Designing a minibinder against archaeal ribonuclease P protein component 2

The binder covered a surface of ribonuclease P protein component 2 where a largely nonpolar helical patch lies beside an exposed strand, with arginines and lysines around both. The starting design, a 94-residue minibinder, met this surface with its first and fourth helices and an acidic loop.

Target sequence: MKQKVLLPSLREKKRYLVYEVLSESKFSFKELKEVIIAVFRDLFGLHGLSIAGLEFIEYKENKGIVRVSTKGLDMLRASFCFVRKINKDDVVLRSLGVSGMLKKARNKFILGGEF

Starting design: SEEERKKKPLEAATDNLLDFLNDDDDDDDDDDDKKKKKSISKKVKKAKRKFKKTGDIKYLKKELKKAYKELEGIMPARIISIYLIFLDKYFDEQ

Co-folded model of the target and the binder:
């Protein structure tokens, strides 16, 4: 029985979560990144941030993509519920879906249709 | 509108739960967990449809709480607790 040989399940599996921003205002990529990180830190601390390894990939129009560890994915989804204001403007974040591949995340949840 | 302001966060929270339930890439789920996730997903989708028709915030809040409690052992308990806090904190008001 070889315990260490069977550890691939501990993999650094990268997940790409696609979110949608619902607001009457428009926000920059920097503003969204800053508020999501701030709320995440309030809920899960520096330890949670280290586990999640958040990497903000892109934001266009009202949709964005965040790369996150599998362990951090549940934390990130939960934190979206607590993002309620940016610059005193009301905002709601909703998760559109998750993929293990960035190209799939773009095609399935952002681009839609022919590409 | 004032009604959409009250309803949109709850709908978004519902969509976040559905996203978790429909994540087919979760390698840690066994067959029983997958069946339970599908069953819960059907109930949550039905609750969302009824909520869109009625606007009944208390009803959807109740159904989401039930769903999170059924996810014990599947979703990490700390994450369930955070969602339950969200539901109590943001939807206890008239």
């Amino acid at each position: 029985m070889k315990q260490k040989v069977l550890l691939p399940s501990l993999r650094e599996k990268k997940r790409y979560l696609v979110y949608e921003v619902l607001s009457e205002s428009k926000f920059s990529f920097k503003e969204l990144k800053e508020v999501i990180i701030a709320v995440f830190r309030d809920l899960f601390g520096l330890h949670g941030l280290s586990i999640a390894g958040l990497e903000f990939i892109e934001y266009k129009e009202n949709k964005g993509i965040v790369r996150v560890s599998t362990k951090g994915l549940d934390m990130l989804r939960a934190s979206f519920c607590f993002v309620r204001k940016i610059n005193k403007d009301d905002v709601v974040l909703r998760s559109l879906g998750v993929s293990g591949m960035l190209k799939k995340a773009r095609n399935k949840f952002i681009l839609g249709g022919e590409f | 509108s004032e009604e959409e302001r009250k309803k949109k966060p709850l709908e978004a929270a519902t969509d976040n739960l559905l996203d978790f339930l429909n994540d087919d890439d979760d390698d840690d789920d066994d067959d029983d967990d997958k069946k339970k996730k599908k069953s819960i997903s059907k109930k949550v989708k039905k609750a969302k449809r009824k909520f869109k028709k009625t606007g009944d915030i208390k009803y959807l809040k109740k159904e989401l709480k039930k769903a999170y409690k059924e996810l014990e052992g599947i979703m990490p308990a700390r994450i369930i607790s955070i969602y339950l806090i969200f539901l109590d904190k943001y939807f206890d008001e008239q």

All structures here, and all gains, losses and ties, were computed rather than measured. Each step made replacements in the current lead, the best binder so far, and was judged against it.

Step 1. Asn16Arg, Asp19Asn, Arg78Tyr and Ile82Ala gave a far poorer predicted binder. It could not be placed reliably on the target, so its contacts are unknown. Binder Asn16 had hydrogen-bonded to the target backbone at Arg77 and Ser95, Asp19 had paired with target Arg77, and Ile82 had rested against target Phe44 and Phe82. Adding positive charge near an arginine while shrinking a nonpolar contact may have been costly. The starting design remained the current lead.

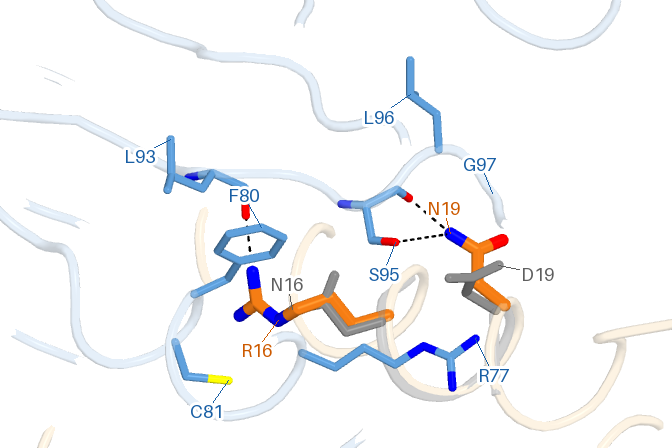
Asn16Arg and Asp19Asn near target Arg77 and Ser95, with old side chains gray, new ones orange and target residues blue. In every panel, a dashed line is a polar contact in that particular model; the description keeps to bonds found in a majority of the models.

Step 2. With Tyr83Glu and Tyr90Lys, the design came out behind in the prediction. Binder Tyr83 had hydrogen-bonded to the backbone of target Ala78 and packed against Ala78 and Cys81; glutamate kept only the Ala78 packing. Lysine at binder position 90 hardly reached target Arg84, where tyrosine had rested. Both charged side chains seemingly covered less than the rings they replaced.

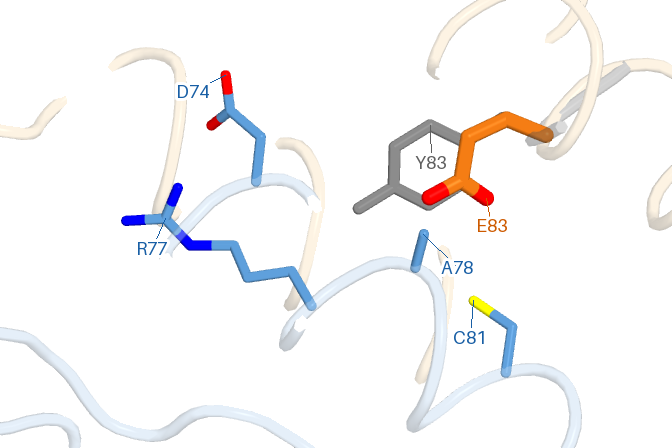
Tyr83Glu beside target Ala78 and Cys81.

Step 3. Asp15Asn, Asn16Thr, Asp19His and Tyr90Trp made a poorer predicted binder. Neutralizing binder positions 15 and 19 removed salt bridges to target Arg94 and Arg77, and Thr16 lacked the asparagine's backbone hydrogen bonds. Binder His19 still bonded to target Ser95, and Trp90 still lay against target Arg84. The combined polar losses were a plausible cause.

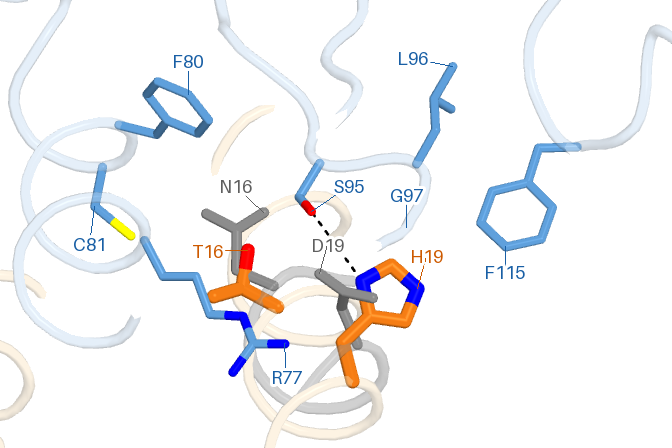
Asp19His and Asn16Thr near target Arg77, Ser95 and Leu96.

Step 4. The pair Lys8Met and Ala12Ser came out behind in the prediction. Binder Met8 gained packing on target Leu22 and Val92. Ser12 traded alanine's contact with target Arg94 for a hydrogen bond to the target's Leu93 backbone, and binder Asp19 slipped off target Gly97. A hydroxyl may fit this spot less well than a methyl group, though the contacts did not settle the cause.

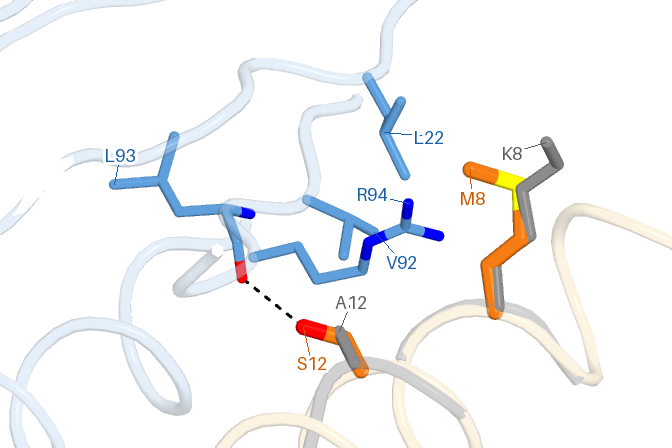
Ala12Ser and Lys8Met with target Leu22, Val92, Leu93 and Arg94.

Step 5. Pro76Lys with Tyr83Glu produced a far poorer predicted binder, with no dependable placement on the target. Binder Pro76 had only grazed target Asp74, but its rigidity may have shaped the loop before the fourth helix. Glutamate at binder position 83 had now featured in two setbacks, though never alone.

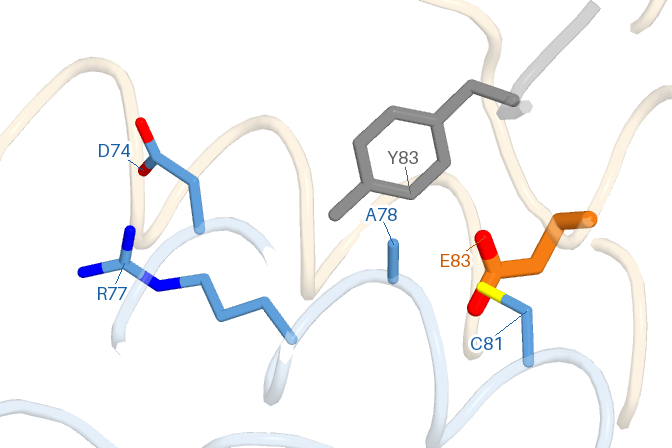
Tyr83Glu laid onto the earlier design's pose, near target Ala78 and Cys81.

Step 6. Asp19Glu and Phe20Asn came out behind in the prediction. Binder Glu19 kept the links to target Arg77 and Ser95 and bonded to the Gly97 backbone, while Asn20 hydrogen-bonded to target Asp74 in place of ring packing. Binder Asp23, however, lost its salt bridge to target Arg15 and sat near the like-charged target Asp74, which may have outweighed the new bonds.

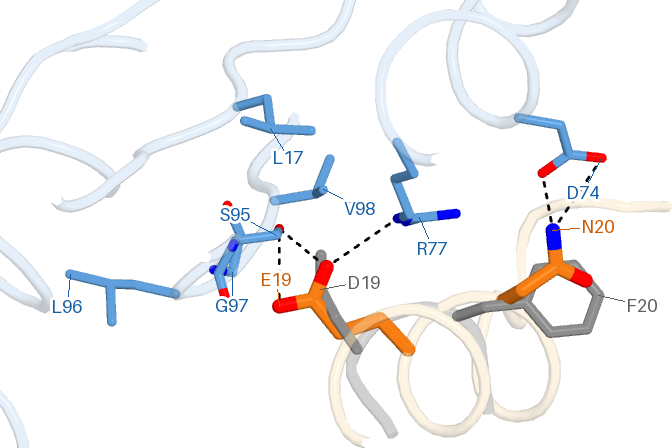
Asp19Glu and Phe20Asn among target Asp74, Arg77, Ser95 and Gly97.

Step 7. The variant carrying Asp19Thr, Ser41Ala, Ile82Leu and Tyr83Phe was a poorer predicted binder. Binder Thr19 exchanged the salt bridge to target Arg77 for a hydrogen bond and lay along target Ser95 to Gly97. Leu82 touched target Phe44 but missed target Phe82, and Phe83 lacked the hydroxyl that had bonded to target Ala78. Binder position 41 made no lasting contact. No single replacement could be blamed.

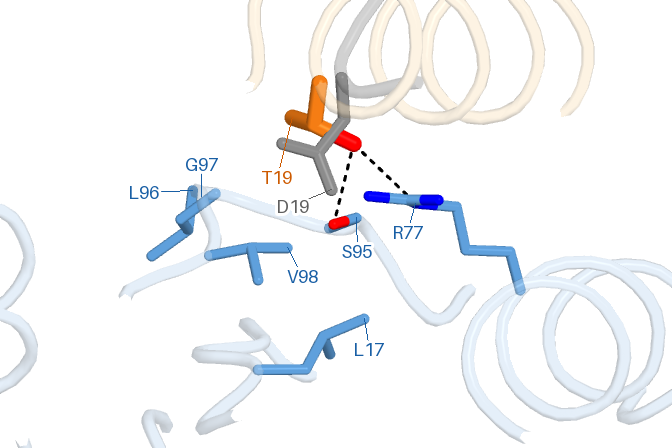
Asp19Thr near target Arg77, Ser95, Leu96 and Gly97.

Step 8. Asp19Thr and Asp25Glu came out ahead in the prediction. Binder Thr19 again hydrogen-bonded to target Arg77 and Ser95. Asp25 had made only a backbone hydrogen bond to target Lys13, whereas the longer Glu25 bonded to target Ser99 and the Gly100 backbone and formed a salt bridge with target Lys104. That reach plausibly helped, although it was not tested separately, and binder Phe20 lost its contact with target Asp74. The variant became the current lead.

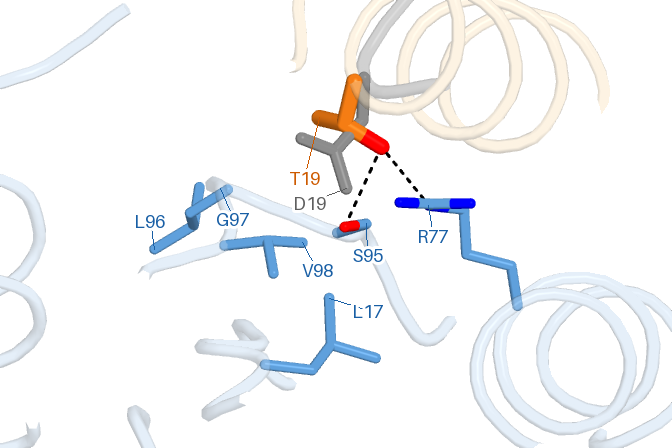
Asp19Thr with target Arg77, Ser95 and Gly97.

Step 9. Asp15Tyr together with Asp27His yielded a poorer predicted binder. Binder Tyr15 hydrogen-bonded to target Arg94 and packed on it and on target Phe115, but could not form the aspartate's salt bridge. His27 lost the pairing with target Lys13. Extra aromatic contact apparently did not repay two lost charge pairs.

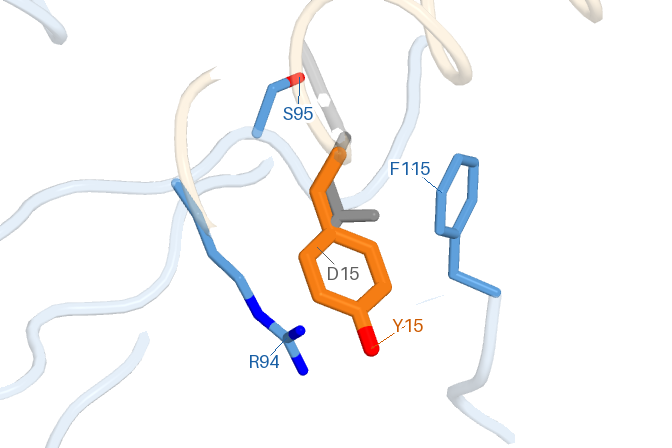
Asp15Tyr beside target Arg94 and Phe115.

Step 10. After Arg5Gln, Asp15Glu, Phe86Tyr and Tyr90Phe, the design came out behind in the prediction. Binder Glu15 kept its charge yet only brushed target Arg94, suggesting that length mattered too. Phe90 largely withdrew from target Arg84, and Gln5 lost an already faint contact. Tyr86 packed on target Cys81 and Phe82 as phenylalanine had.

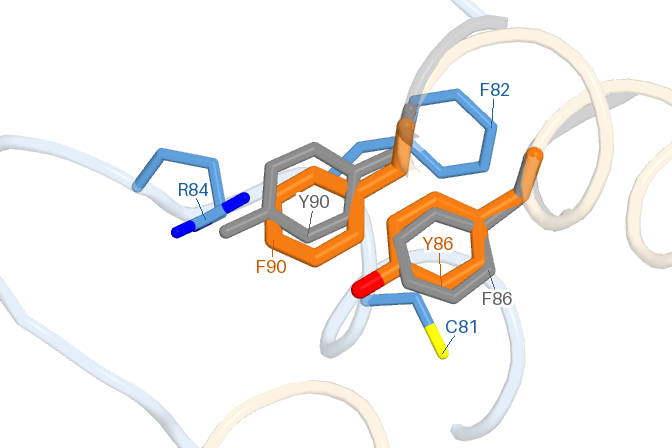
Phe86Tyr and Tyr90Phe near target Cys81, Phe82 and Arg84.

Step 11. Arg5Leu, Pro9Thr, Ile82Leu and Tyr90Arg gave a better predicted binder. Binder Leu5 packed on target Asp90, which arginine had scarcely reached in the current lead, and Leu82 kept both target Phe44 and Phe82. Thr9 lost most of proline's packing on target Arg84 and Val92, while Arg90 lay against target Arg84 despite their like charges. These contacts did not explain the gain well. All four replacements were carried into the current lead.

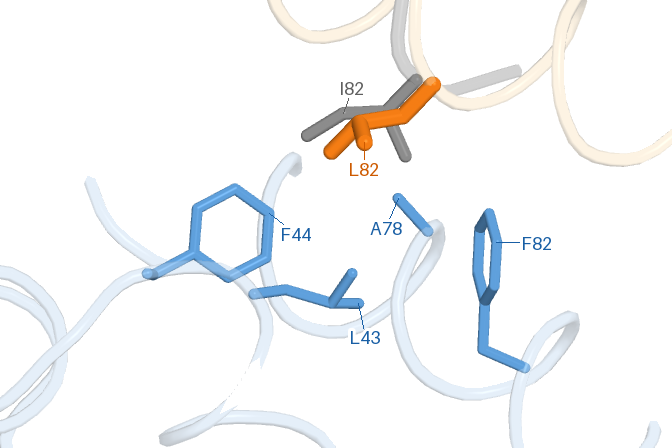
Ile82Leu beside target Phe44 and Phe82.

Step 12. Asn16Gln and Leu84Ile left the design about level in the prediction. Binder Asn16 by now made only glancing contacts, and the longer glutamine reached the target backbone at Arg77 and Ser95. Binder Thr19 meanwhile lost its hold on target Ser95 and Gly97, perhaps cancelling the benefit. Binder position 84 stayed off the interface. Neither replacement was kept.

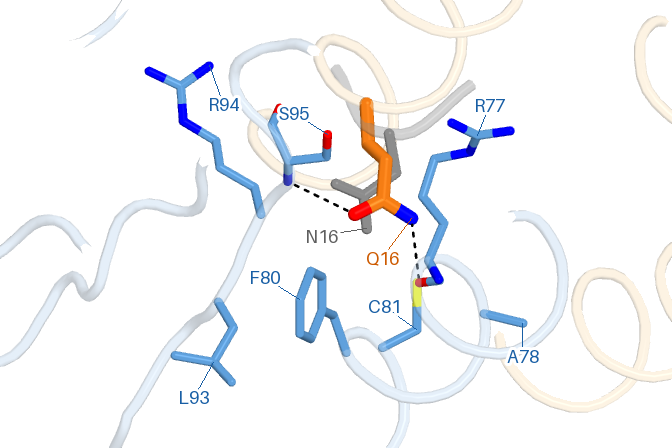
Asn16Gln near target Arg77 and Ser95.

Step 13. Asn16Gln with Tyr83Phe was a comparable predicted binder. Binder Gln16 hydrogen-bonded to target Leu93 and Ser95, and Thr19 again lost its Ser95 bond, as though the two competed. Phe83 gave up the hydrogen bond to target Ala78 but kept the packing and added target Arg77. Binder Asp27 and Leu82 each lost a contact, while Phe20 gained one. The current lead stood.

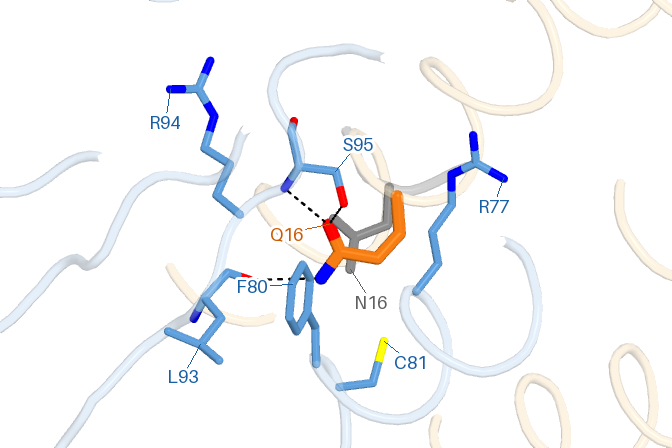
Asn16Gln with target Arg77, Phe80, Leu93 and Ser95.

Step 14. Thr19Val and Asp26Asn came out roughly even in the prediction and were not adopted. Valine, shaped like threonine, preserved the packing on target Ser95, Leu96 and Gly97, while binder Asn16 took over the hydrogen bond to Ser95. The threonine hydroxyl thus seemed dispensable. Binder position 26 only skimmed target Arg15 in either form.

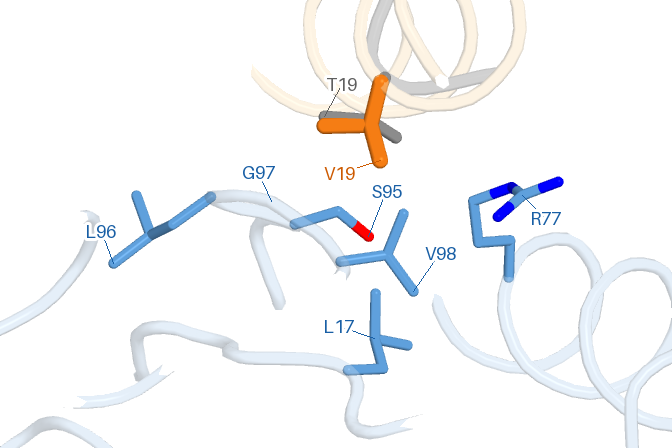
Thr19Val along target Ser95, Leu96 and Gly97.

Step 15. Combining Asn16Leu, Phe20Ser, Asp23Leu and Leu82Ser put the design far behind in the prediction. Binder Leu23 lost the salt bridge to target Arg15, and small, polar Ser82 hardly met target Phe44 and Phe82. Binder Thr19 also left target Ser95. Leu16 added packing and Ser20 bonded to target Asp74, but these apparently could not offset losses across both helices and the loop.

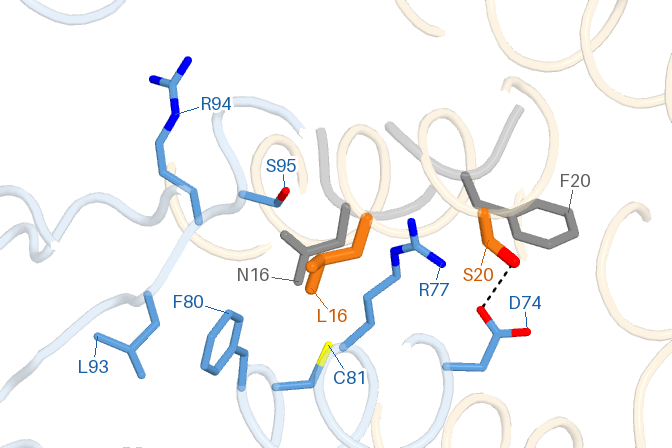
Asn16Leu and Phe20Ser near target Asp74, Arg77, Phe80 and Ser95.

Step 16. A poorer predicted binder resulted from Phe20Leu, Asp27Ile, Tyr83Val and Glu93Arg. Binder Leu20 still packed on target Arg77, and Arg93 made no steady contact. The likelier costs were Ile27, unable to pair with target Lys13, and Val83, which lost target Cys81 and only grazed Ala78.

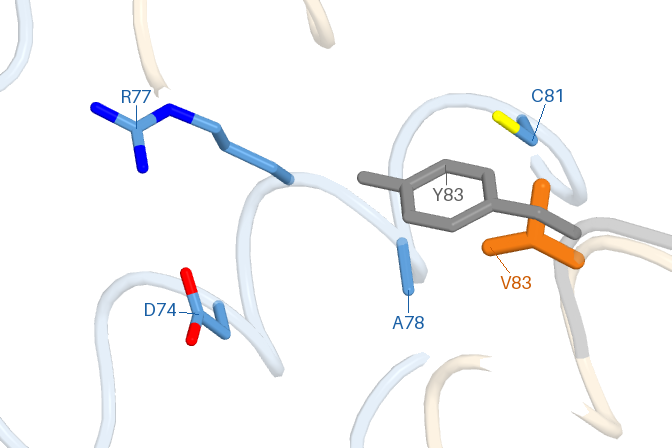
Tyr83Val beside target Ala78 and Cys81.

Step 17. Leu5Lys, Asp28Glu, Pro76Ser and Ile79Val came out behind in the prediction. Binder Lys5 gained a salt bridge to target Asp90, but Val79, one carbon smaller than isoleucine, lost target Phe44 and Met75, keeping only Asp74. Binder positions 28 and 76 lost faint contacts, and Arg90 left target Arg84. Thinner nonpolar packing was one plausible cause.

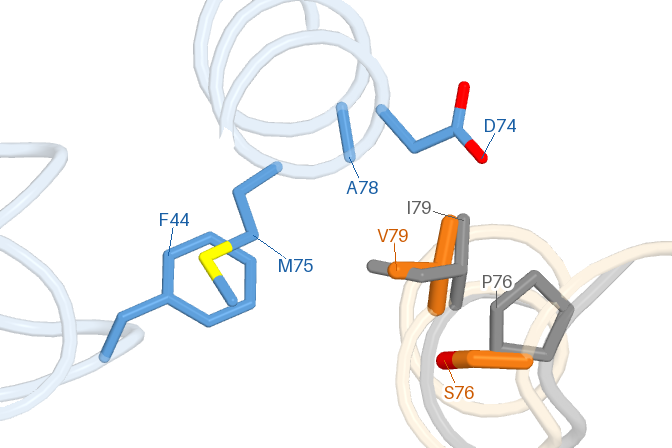
Ile79Val and Pro76Ser near target Phe44, Asp74 and Met75.

The best design was the one from step 11, a far better predicted binder than the start, with a confidently modelled interface. It carried Arg5Leu, Pro9Thr, Asp19Thr, Asp25Glu, Ile82Leu and Tyr90Arg.

Final design: SEEELKKKTLEAATDNLLTFLNDDEDDDDDDDDKKKKKSISKKVKKAKRKFKKTGDIKYLKKELKKAYKELEGIMPARIISLYLIFLDKRFDEQ

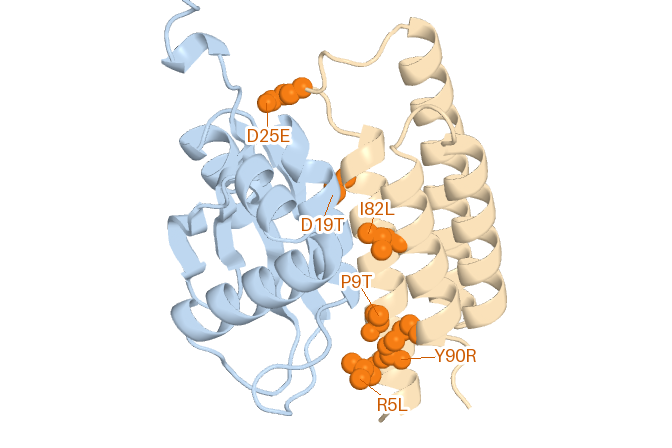
The final complex, with the target pale blue, the binder pale orange and side chains differing from the start as orange spheres.

Since replacements always came in groups, the preferences of individual positions are inferences. On the target's helical patch of Phe44, Met75, Ala78, Cys81 and Phe82, the predictions favored substantial nonpolar side chains: binder Ile79, leucine or isoleucine at 82, an aromatic ring at 83, and Phe86. Along the target strand, they favored a small Ala12 against Arg94 and a compact, branched threonine or valine at binder position 19 over Ser95 to Gly97.

At the basic rim, the predictions favored well-placed acids: binder Asp15 for target Arg94, Asp23 for target Arg15, Asp27 for target Lys13, and Glu25 reaching target Ser99 and Gly100. The changes to avoid, on these predictions, are removing those acids, putting small or charged residues at binder positions 79, 82 or 83, and perhaps replacing Pro76. New hydrogen bonds brought no predicted gain when neighboring contacts were lost in exchange.